Interviewer: A helical glutamine lies among the residues this antibody touches on its target, a bacterial winged helix DNA-binding domain-containing protein.

The target sequence is: MGLADLGRIDEVIHGRMRLGIMVYLSDADTADFTELKTVLEATQGNLSVHLKKLEEAGFVAIDKSFKDNKPLTRVSITPEGRKAFGAYLDAIGSLIGGKD

The starting heavy and light variable domains are: VH: QVQLVQSGAEVKKPGASVKVSCKASGYTFIDHDIHWVRQAPGQGLEWMGSISPHYIITNYHQNFKDRVTMTRDTSISTAYMELSRLRSDDTAVYYCARMSYFDDIYVGLDPWGQGTTVTVSS VL: DIVMSQSPSSLSASVGDRVTITCKSSQSLYYKWAEKEDLAWYQQKPGKSPKLLIYWASTRASGVPDRFSGSGSGTDFTLTISSLQPEDFATYYCQQSRRDYTFGQGTKLEIK

The two are predicted to dock like this:
């Protein structure tokens, strides 16, 4: 049992909202802010706080643009984010007795 | 001290536009949404919309979406609300308010600006 | 929109009374990510800006006297003032923040 591996669990990813964001983006690659808000059933402010934490960690990138002359904010998982998410899943798997 | 200071009172004619400013201080401006709420004389509070300053996310109430624009200037920590095609029933006090948070969860509007009286009359 | 209904619309009471104001929402205000109710109460005195009293249905904001308490869950919420003081003359609003941000119509509290 790998309890010594608790330190390998990424604290930025190991939050319910942030894990949900990473899970969704690992499949979708890119999503608009409104899409994430709807899928996660999150409030705008709460989602913004967690996206900022992921952005500061380098795990997501934010693109601010326009569609039909209205602001559009898109969120993408980065190569660093994919690597960190993979490592997170490996750490969880080791903790509960699974090996990859 | 967290503080929101709004621009002064405005008198407008029907059909004009008004732009109210809300200058923030005492906190990191981009970390908190700014909400706009109005109150007609003798009436209750009416939520108009919000802006997330960092990601430029706006959310407008259905009743205002065709006439309101919310913007911000992060270099001077200031939010703006512009209401166009004014009518007499737009006479109200217009407030800005900050959405506060605790433990990464938004909790409520605190503080509020002092209010800006907009009077629309012929 | 989530409709917020307050009751009563107005209320007269004496200093020292216990008063109760109710607020009903058309949908549940429970927010699973916070495990909290997205319900706040505000106090507004005449000529002044509103002031946050209670958030998450039952948590007092900083500086709010402990005679103010909030309770409820789901769709039914209550603000209670356990011993009314002269300075509590005001209008009280509930507000949901679960989907958009809508206010109740307000409850005007007058002191007899």
């Amino acid at each position: 049992m790998g309890l010594a591996d608790l330190g390998r669990i990424d604290e930025v990813i190991h939050g319910r909202m942030r894990l949900g964001i990473m899970v969704y983006l690992s499949d979708a690659d890119t999503a608009d802010f409104t899409e994430l808000k709807t899928v996660l059933e999150a409030t705008q402010g709460n989602l913004s706080v967690h996206l900022k934490k992921l952005e500061e960690a380098g795990f997501v990138a934010i693109d601010k643009s326009f569609k039909d002359n209205k602001p559009l904010t898109r969120v993408s998982i980065t190569p660093e984010g994919r690597k960190a998410f993979g490592a997170y899943l490996d750490a969880i798997g080791s903790l509960i007795g699974g090996k990859d | 001290q967290v503080q929101l200071v709004q621009s002064g009172a405005e008198v407008k004619k029907p059909g004009a536009s008004v732009k109210v400013s809300c200058k923030a201080s005492g906190y990191t401006f981009i970390d908190h949404d700014i909400h706009w709420v109005r109150q007609a004389p003798g009436q209750g509070l009416e939520w108009m919309g919000s802006i997330s300053p960092h990601y430029i996310i706006t959310n407008y109430h259905q009743n205002f979406k065709d006439r309101v624009t919310m913007t911000r200037d992060t270099s001077i920590s200031t939010a703006y609300m512009e209401l166009s095609r004014l009518r007499s029933d737009d006479t109200a006090v217009y407030y800005c308010a900050r959405m506060s948070y605790f433990d990464d969860i938004y909790v409520g509007l605190d503080p509020w600006g002092q209010g800006t009286t907009v009077t629309v009359s012929s | 929109d989530i409709v917020m209904s307050q009751s009563p619309s107005s209320l007269s009471a004496s200093v020292g009374d216990r008063v109760t104001i109710t607020c009903k929402s058309s949908q549940s205000l429970y927010y699973k990510w916070a495990e909290k109710e997205d319900l706040a109460w505000y106090q507004q005195k005449p000529g002044k800006s509103p002031k946050l009293l209670i958030y998450w249905a039952s948590t007092r904001a900083s500086g709010v006297p402990d005679r103010f308490s909030g309770s409820g869950s789901g769709t039914d919420f209550t603000l209670t003032i356990s011993s009314l003081q002269p300075e509590d003359f005001a209008t009280y609003y509930c507000q949901q923040s679960r989907r958009d941000y809508t206010f109740g119509q307000g409850t005007k509290l007058e002191i007899k």

How should we read the comparisons?

Designer: The structures are predictions, and the binding changes are computed from them rather than measured. Numbering runs sequentially along each chain, with no antibody scheme. Antibody residues are marked heavy or light, and the rest, like that glutamine, Gln44, belong to the target.

Interviewer: What happens with valine in place of heavy Asn59 and lysine in place of light Glu35?

Designer: The asparagine only grazes Lys37 and Gln44, while the glutamate forms a salt bridge with Arg16. The pair is predicted to weaken binding, and no reliable pose emerges. Lysine may repel Arg16, though the two edits cannot be separated.

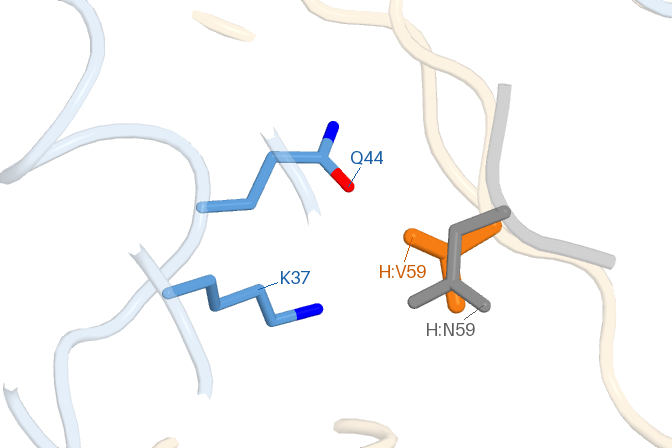
Valine in place of heavy Asn59 near Lys37 and Gln44, with the old side chain gray, the new one orange and target residues blue. Each close-up shows one of several predicted models, with close polar atoms joined by dashes; the text counts only contacts that most of the models share.

Interviewer: How about histidine in place of heavy Ser50, lysine in place of heavy Tyr55 and tryptophan in place of light Lys32?

Designer: The serine brushes Gln44, and light Lys32 pairs with Glu41. The tyrosine nestles against Ser48, Leu51, Ile62 and Thr73 and hydrogen-bonds to Glu55. This variant is expected to reduce affinity sharply. It cannot be placed with confidence, but losing that well-packed ring is a plausible cause.

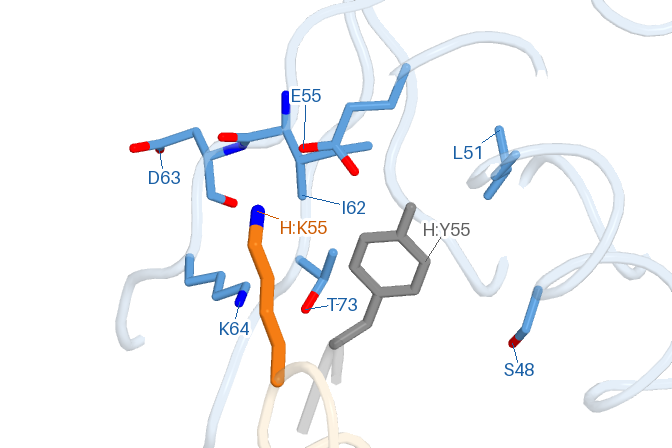
Lysine in place of heavy Tyr55, overlaid on the earlier pose near Leu51, Glu55 and Ile62.

Interviewer: And lysine in place of heavy His54, tyrosine in place of heavy Asn59 and leucine in place of light Tyr31?

Designer: The histidine hydrogen-bonds to Glu55 and Lys64, and the asparagine makes little contact. Light Tyr31 lies against Ala42, Thr43 and Asn46, hydrogen-bonding to the latter two. Together the edits are predicted to weaken binding greatly. Lost hydrogen bonds may be responsible, although the pose is uncertain.

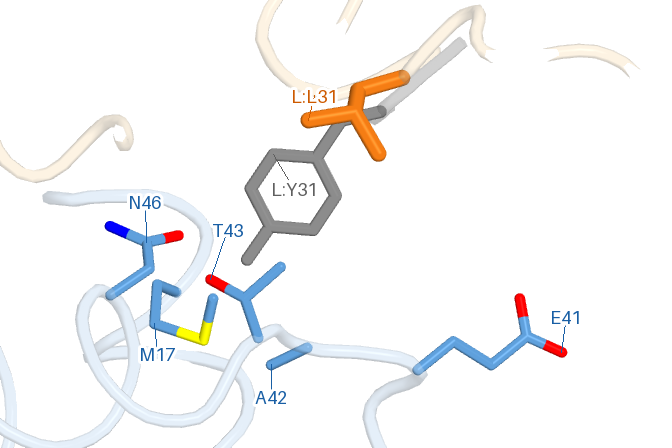
Leucine in place of light Tyr31, overlaid on the earlier pose near Ala42, Thr43 and Asn46.

Interviewer: Suppose we have arginine in place of light Tyr31, aspartate in place of light Glu35 and arginine in place of light Ser97?

Designer: The tyrosine holds the stretch around Thr43, the glutamate pairs with Arg16, and the serine skims Thr43. Predicted affinity is about unchanged, so the start remains the best design so far. Light Arg31 hydrogen-bonds to the Glu41 backbone, light Asp35 makes no lasting contact, and light Arg97 stays peripheral. A new bond from heavy Asp33 to the Gly45 backbone may offset the losses.

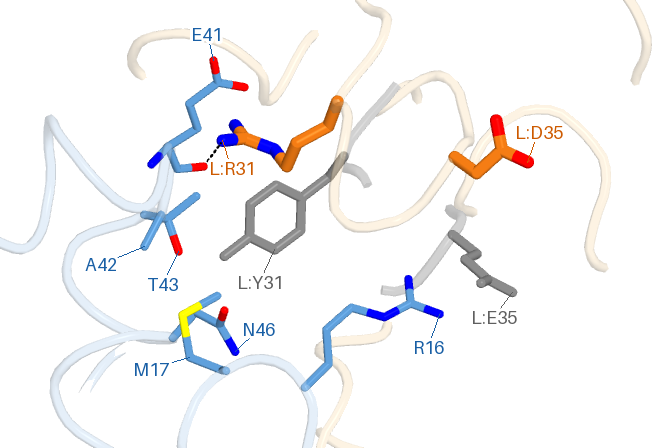
Arginine in place of light Tyr31 and aspartate in place of light Glu35, near Arg16, Glu41 and Asn46.

Interviewer: What of tyrosine in place of heavy Ile105 and glutamate in place of heavy Tyr106?

Designer: Both sit in the third heavy binding loop, where the isoleucine just reaches Asn46 and the old tyrosine covers Gly45 and Val49. These edits are expected to enhance affinity greatly, and both carry forward. Heavy Tyr105 rests against Asn46, while heavy Glu106 hydrogen-bonds to Thr43 and the Gly45 backbone. Carboxylates often suit the exposed backbone amides where a helix begins, which may apply here, but the gain belongs to the pair.

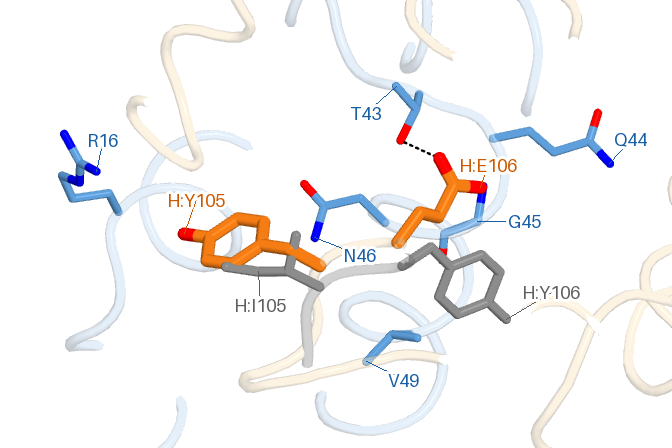
Tyrosine in place of heavy Ile105 and glutamate in place of heavy Tyr106, near Thr43, Gly45 and Asn46.

Interviewer: From there, what about aspartate in place of light Lys32 and tyrosine in place of light Arg98?

Designer: Both old residues engage Glu41, the lysine by a salt bridge and the arginine by a hydrogen bond to its backbone. Replacing them is predicted to weaken binding. The aspartate's backbone bonds to Arg16, and the tyrosine hardly meets Thr43. Giving up both links to Glu41 probably contributes.

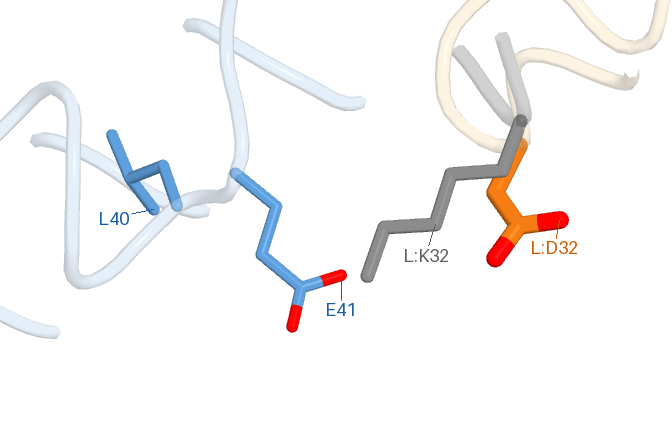
Aspartate in place of light Lys32, beside Leu40 and Glu41.

Interviewer: And histidine in place of light Tyr31, alone?

Designer: That exchanges the ring lying on Ala42, Thr43 and Asn46, and it is expected to reduce affinity. Histidine makes only a hydrogen bond to the Glu41 backbone. The smaller ring apparently cannot reproduce tyrosine's combination of packing and hydrogen bonding.

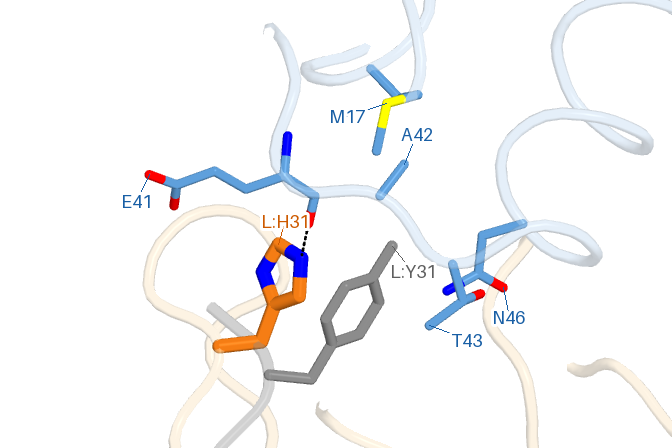
Histidine in place of light Tyr31, near Glu41, Thr43 and Asn46.

Interviewer: What follows from serine in place of heavy Glu106, methionine in place of light Trp33 and serine in place of light Arg98?

Designer: The glutamate bonds to Thr43 and Gly45, the tryptophan spans Arg16, Met17 and Leu40, and the arginine bonds to Glu41. The combination is predicted to weaken binding severely, leaving no trustworthy pose. Shrinking three contacting side chains likely removes too much interface.

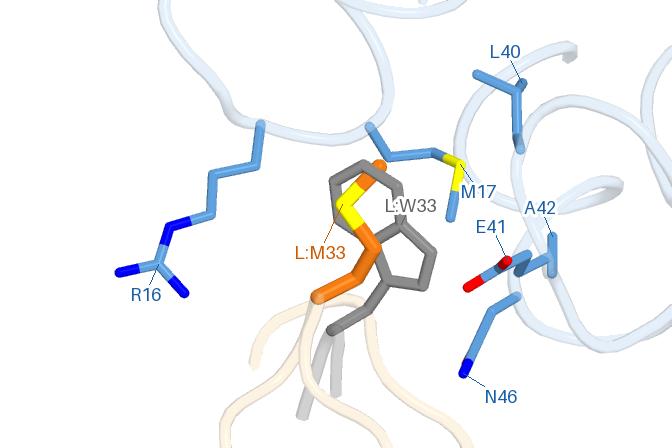
Methionine in place of light Trp33, near Arg16, Met17 and Leu40.

Interviewer: How about aspartate in place of heavy Ile30, tyrosine in place of heavy Ile57 and lysine in place of light Arg98?

Designer: Heavy Ile30 grazes Lys52, heavy Ile57 touches Phe33, Gln44 and Thr73, and the arginine bonds to Glu41. This variant is predicted to strengthen binding and becomes the best design so far, with all three edits. Heavy Tyr57 lies across Phe33, Thr34 and Gln44, while heavy Asn59 and light Tyr101 gain contacts with Gln44. The new aspartate and lysine scarcely reach the target, so the tyrosine is the likeliest contributor.

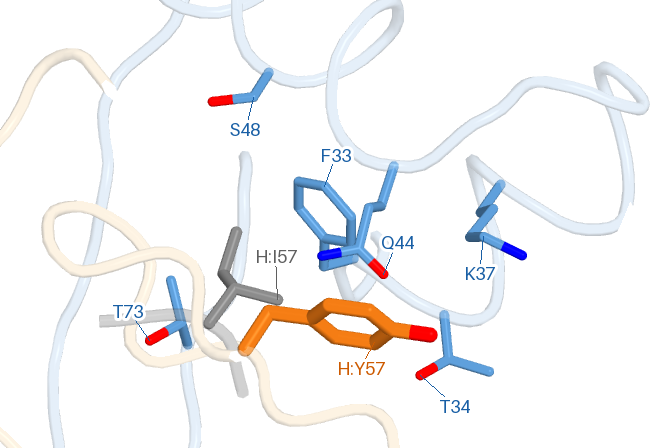
Tyrosine in place of heavy Ile57, near Phe33, Thr34 and Gln44.

Interviewer: What about asparagine in place of heavy Asp33 with arginine in place of light Tyr31?

Designer: The aspartate now hydrogen-bonds to Gln44, and the tyrosine still holds Thr43 and Asn46. The edits are expected to reduce affinity. Asparagine loses the Gln44 bond, arginine again finds the Glu41 backbone, and light Lys32 loses its salt bridge. Since this arginine is tolerated in another combination, the asparagine or the changed surroundings may matter.

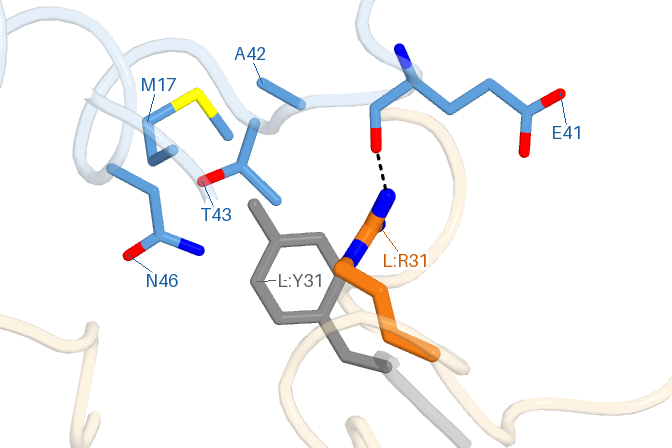
Arginine in place of light Tyr31, near Glu41, Thr43 and Asn46.

Interviewer: And lysine in place of heavy Asp33, arginine in place of heavy Tyr55 and serine in place of heavy Asp104?

Designer: Those residues respectively bond to Gln44, fill the patch around Leu51 and Ile62, and form a salt bridge with Lys53. Changing them is predicted to weaken binding greatly, with no dependable pose. Added positive charge probably suits this lysine-rich face poorly, and aromatic packing is sacrificed too.

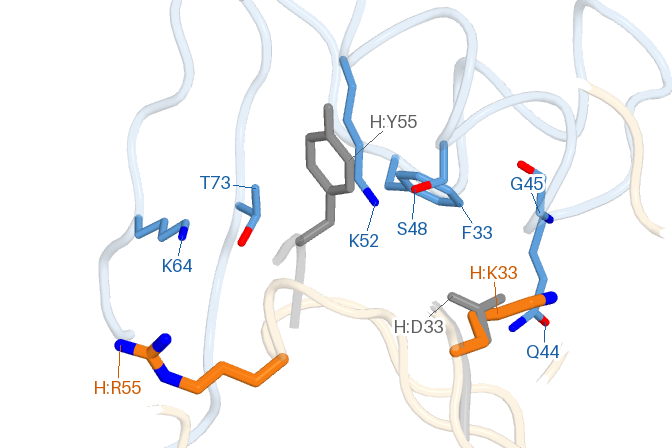
Arginine in place of heavy Tyr55 and lysine in place of heavy Asp33, overlaid on the earlier pose near Gln44, Lys52 and Lys64.

Interviewer: What happens with arginine in place of heavy Tyr57 and methionine in place of light Tyr31?

Designer: The heavy ring covers Phe33, Thr34 and Gln44, and the light ring covers Ala42, Thr43 and Asn46. Exchanging both is expected to reduce affinity steeply. Arginine still touches the same three residues, but methionine has no stable contact, and heavy Asp33, Ser50 and Asn59 all lose their bonds to Gln44. Either disruption could contribute.

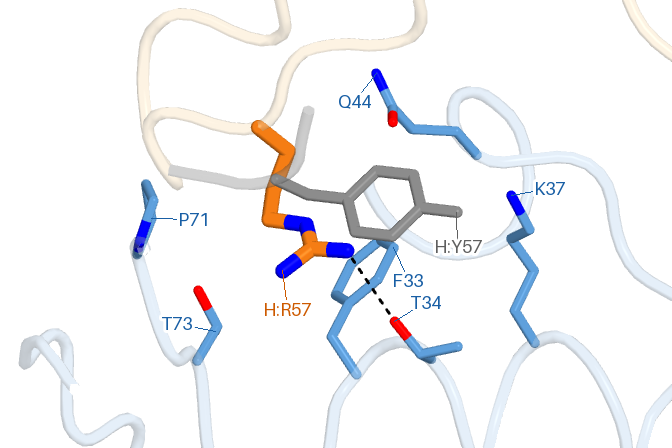
Arginine in place of heavy Tyr57, near Phe33, Thr34 and Gln44.

Interviewer: Suppose it is glutamine in place of heavy Asp104, phenylalanine in place of light Trp33 and serine in place of light Lys98?

Designer: The aspartate pairs with Lys53, the tryptophan covers Arg16 and Met17 and bonds to the Leu40 backbone, and the lysine brushes Thr43. This set is predicted to weaken binding by a wide margin. Glutamine bonds to Arg18 but cannot form the salt bridge, phenylalanine keeps some packing but loses Leu40, and serine remains marginal. The missing charge and indole hydrogen bond are reasonable suspects.

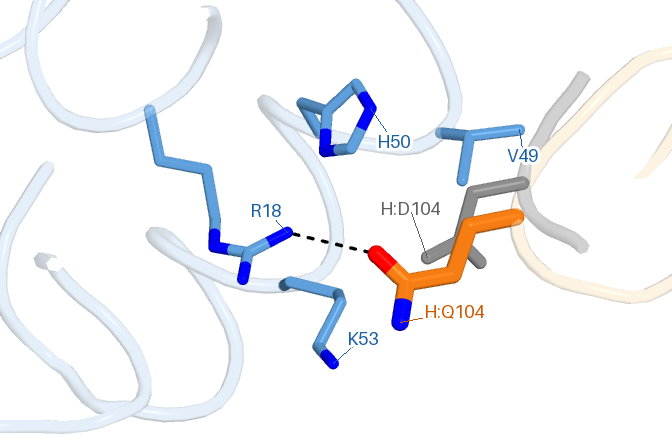
Glutamine in place of heavy Asp104, near Arg18, Val49, His50 and Lys53.

Interviewer: What about isoleucine in place of heavy Tyr57, restoring the starting residue?

Designer: Taking that ring off Phe33, Thr34 and Gln44 is expected to reduce affinity. Isoleucine reaches Thr73 instead of Thr34, and heavy Asn59 and light Tyr101 let go of Gln44. This single edit isolates a preference for tyrosine, perhaps because it helps organize the contacts around Gln44.

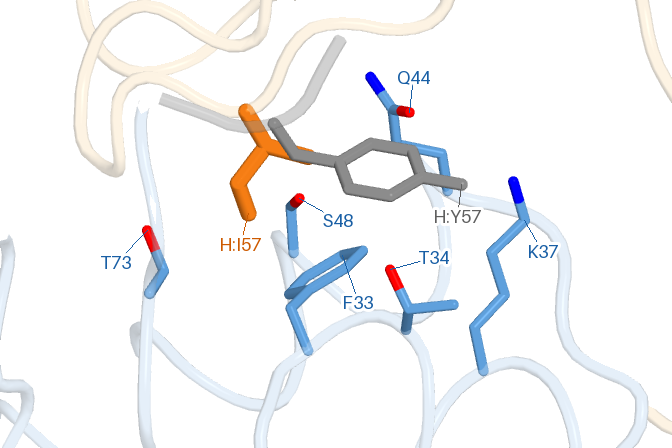
Isoleucine in place of heavy Tyr57, near Phe33, Gln44 and Thr73.

Interviewer: And tyrosine in place of heavy Ser50, leucine in place of heavy Glu106 and leucine in place of light Trp33?

Designer: The serine now hydrogen-bonds to Gln44, the glutamate to Thr43 and Gly45, and the tryptophan to Arg16 and Leu40. The variant is predicted to weaken binding drastically, and its placement is uncertain. Leucine side chains cannot hydrogen-bond, and tyrosine may crowd Gln44.

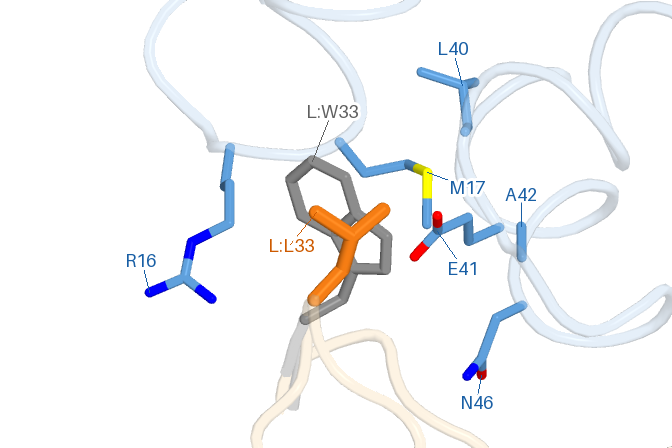
Leucine in place of light Trp33, near Arg16, Met17 and Leu40.

Interviewer: How about phenylalanine in place of heavy Tyr105, alanine in place of heavy Glu106 and aspartate in place of light Tyr101?

Designer: The heavy tyrosine meets Asn46, the glutamate holds Thr43 and Gly45, and the light tyrosine leans on Gln44. Together the edits are expected to reduce affinity. Phenylalanine preserves the Asn46 packing, whereas alanine and aspartate make no persistent contact, so those two more likely bear the cost.

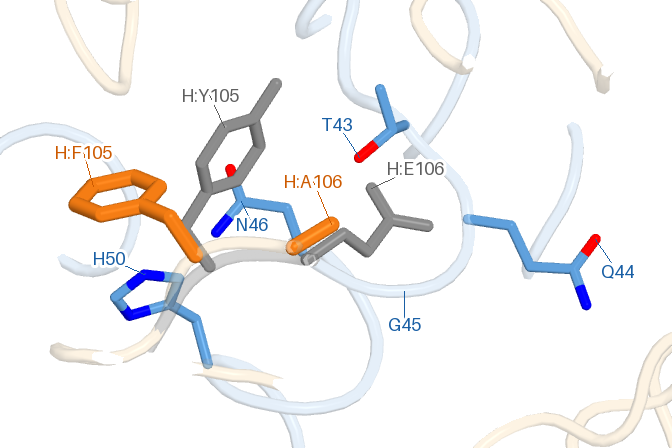
Alanine in place of heavy Glu106 and phenylalanine in place of heavy Tyr105, near Thr43, Gly45 and Asn46.

Interviewer: What of leucine in place of heavy Tyr101?

Designer: This tyrosine sits against Gly45 and Val49. The edit is predicted to strengthen binding and is kept. Leucine only skims those residues, while heavy Glu106 trades its Thr43 hydrogen bond for packing. The contacts do not explain the gain.

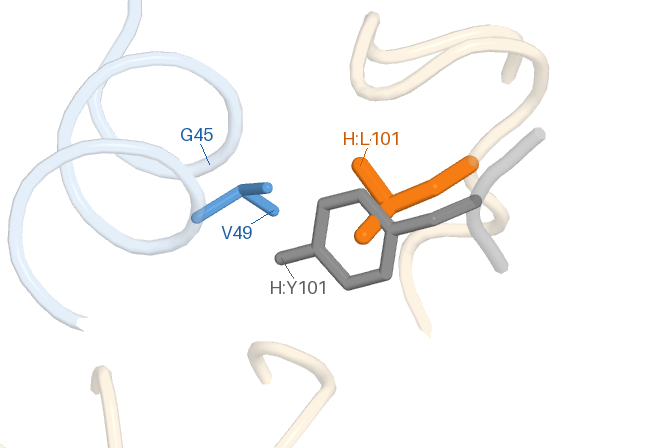
Leucine in place of heavy Tyr101, beside Gly45 and Val49.

Interviewer: Which design is best overall?

Designer: The one carrying heavy Asp30, Tyr57, Leu101, Tyr105 and Glu106, with light Lys98. Together these are expected to enhance affinity greatly over the start, and the interface is confidently modelled.

Its sequence is: VH: QVQLVQSGAEVKKPGASVKVSCKASGYTFDDHDIHWVRQAPGQGLEWMGSISPHYIYTNYHQNFKDRVTMTRDTSISTAYMELSRLRSDDTAVYYCARMSLFDDYEVGLDPWGQGTTVTVSS VL: DIVMSQSPSSLSASVGDRVTITCKSSQSLYYKWAEKEDLAWYQQKPGKSPKLLIYWASTRASGVPDRFSGSGSGTDFTLTISSLQPEDFATYYCQQSKRDYTFGQGTKLEIK

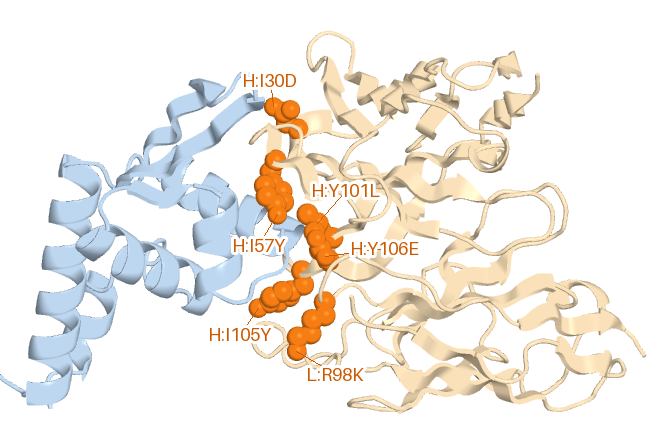
The whole final complex, with the target pale blue, the binder pale orange and side chains that differ from the start as orange spheres.

Interviewer: So what does this target want from a binder?

Designer: The predictions favor aromatic side chains that both pack and hydrogen-bond: heavy Tyr55 by Leu51 and Ile62, light Tyr31 by Thr43 and Asn46, and light Trp33 by Arg16 and Met17. Around Gln44, they favor heavy Tyr57 alongside the small polar partners heavy Asp33, Ser50 and Asn59. Acids suit the helix, with heavy Glu106 at Gly45, heavy Asp31 at Lys52 and heavy Asp104 at Lys53.

Single edits support only heavy Tyr57, light Tyr31 and heavy Leu101, where leucine outdoes a ring despite less contact. The rest is inferred from contacts and grouped edits. On that evidence, the predictions favor avoiding positive charge facing the target's lysines, bulky replacements for the small partners of Gln44, and smaller side chains where those rings anchor the interface.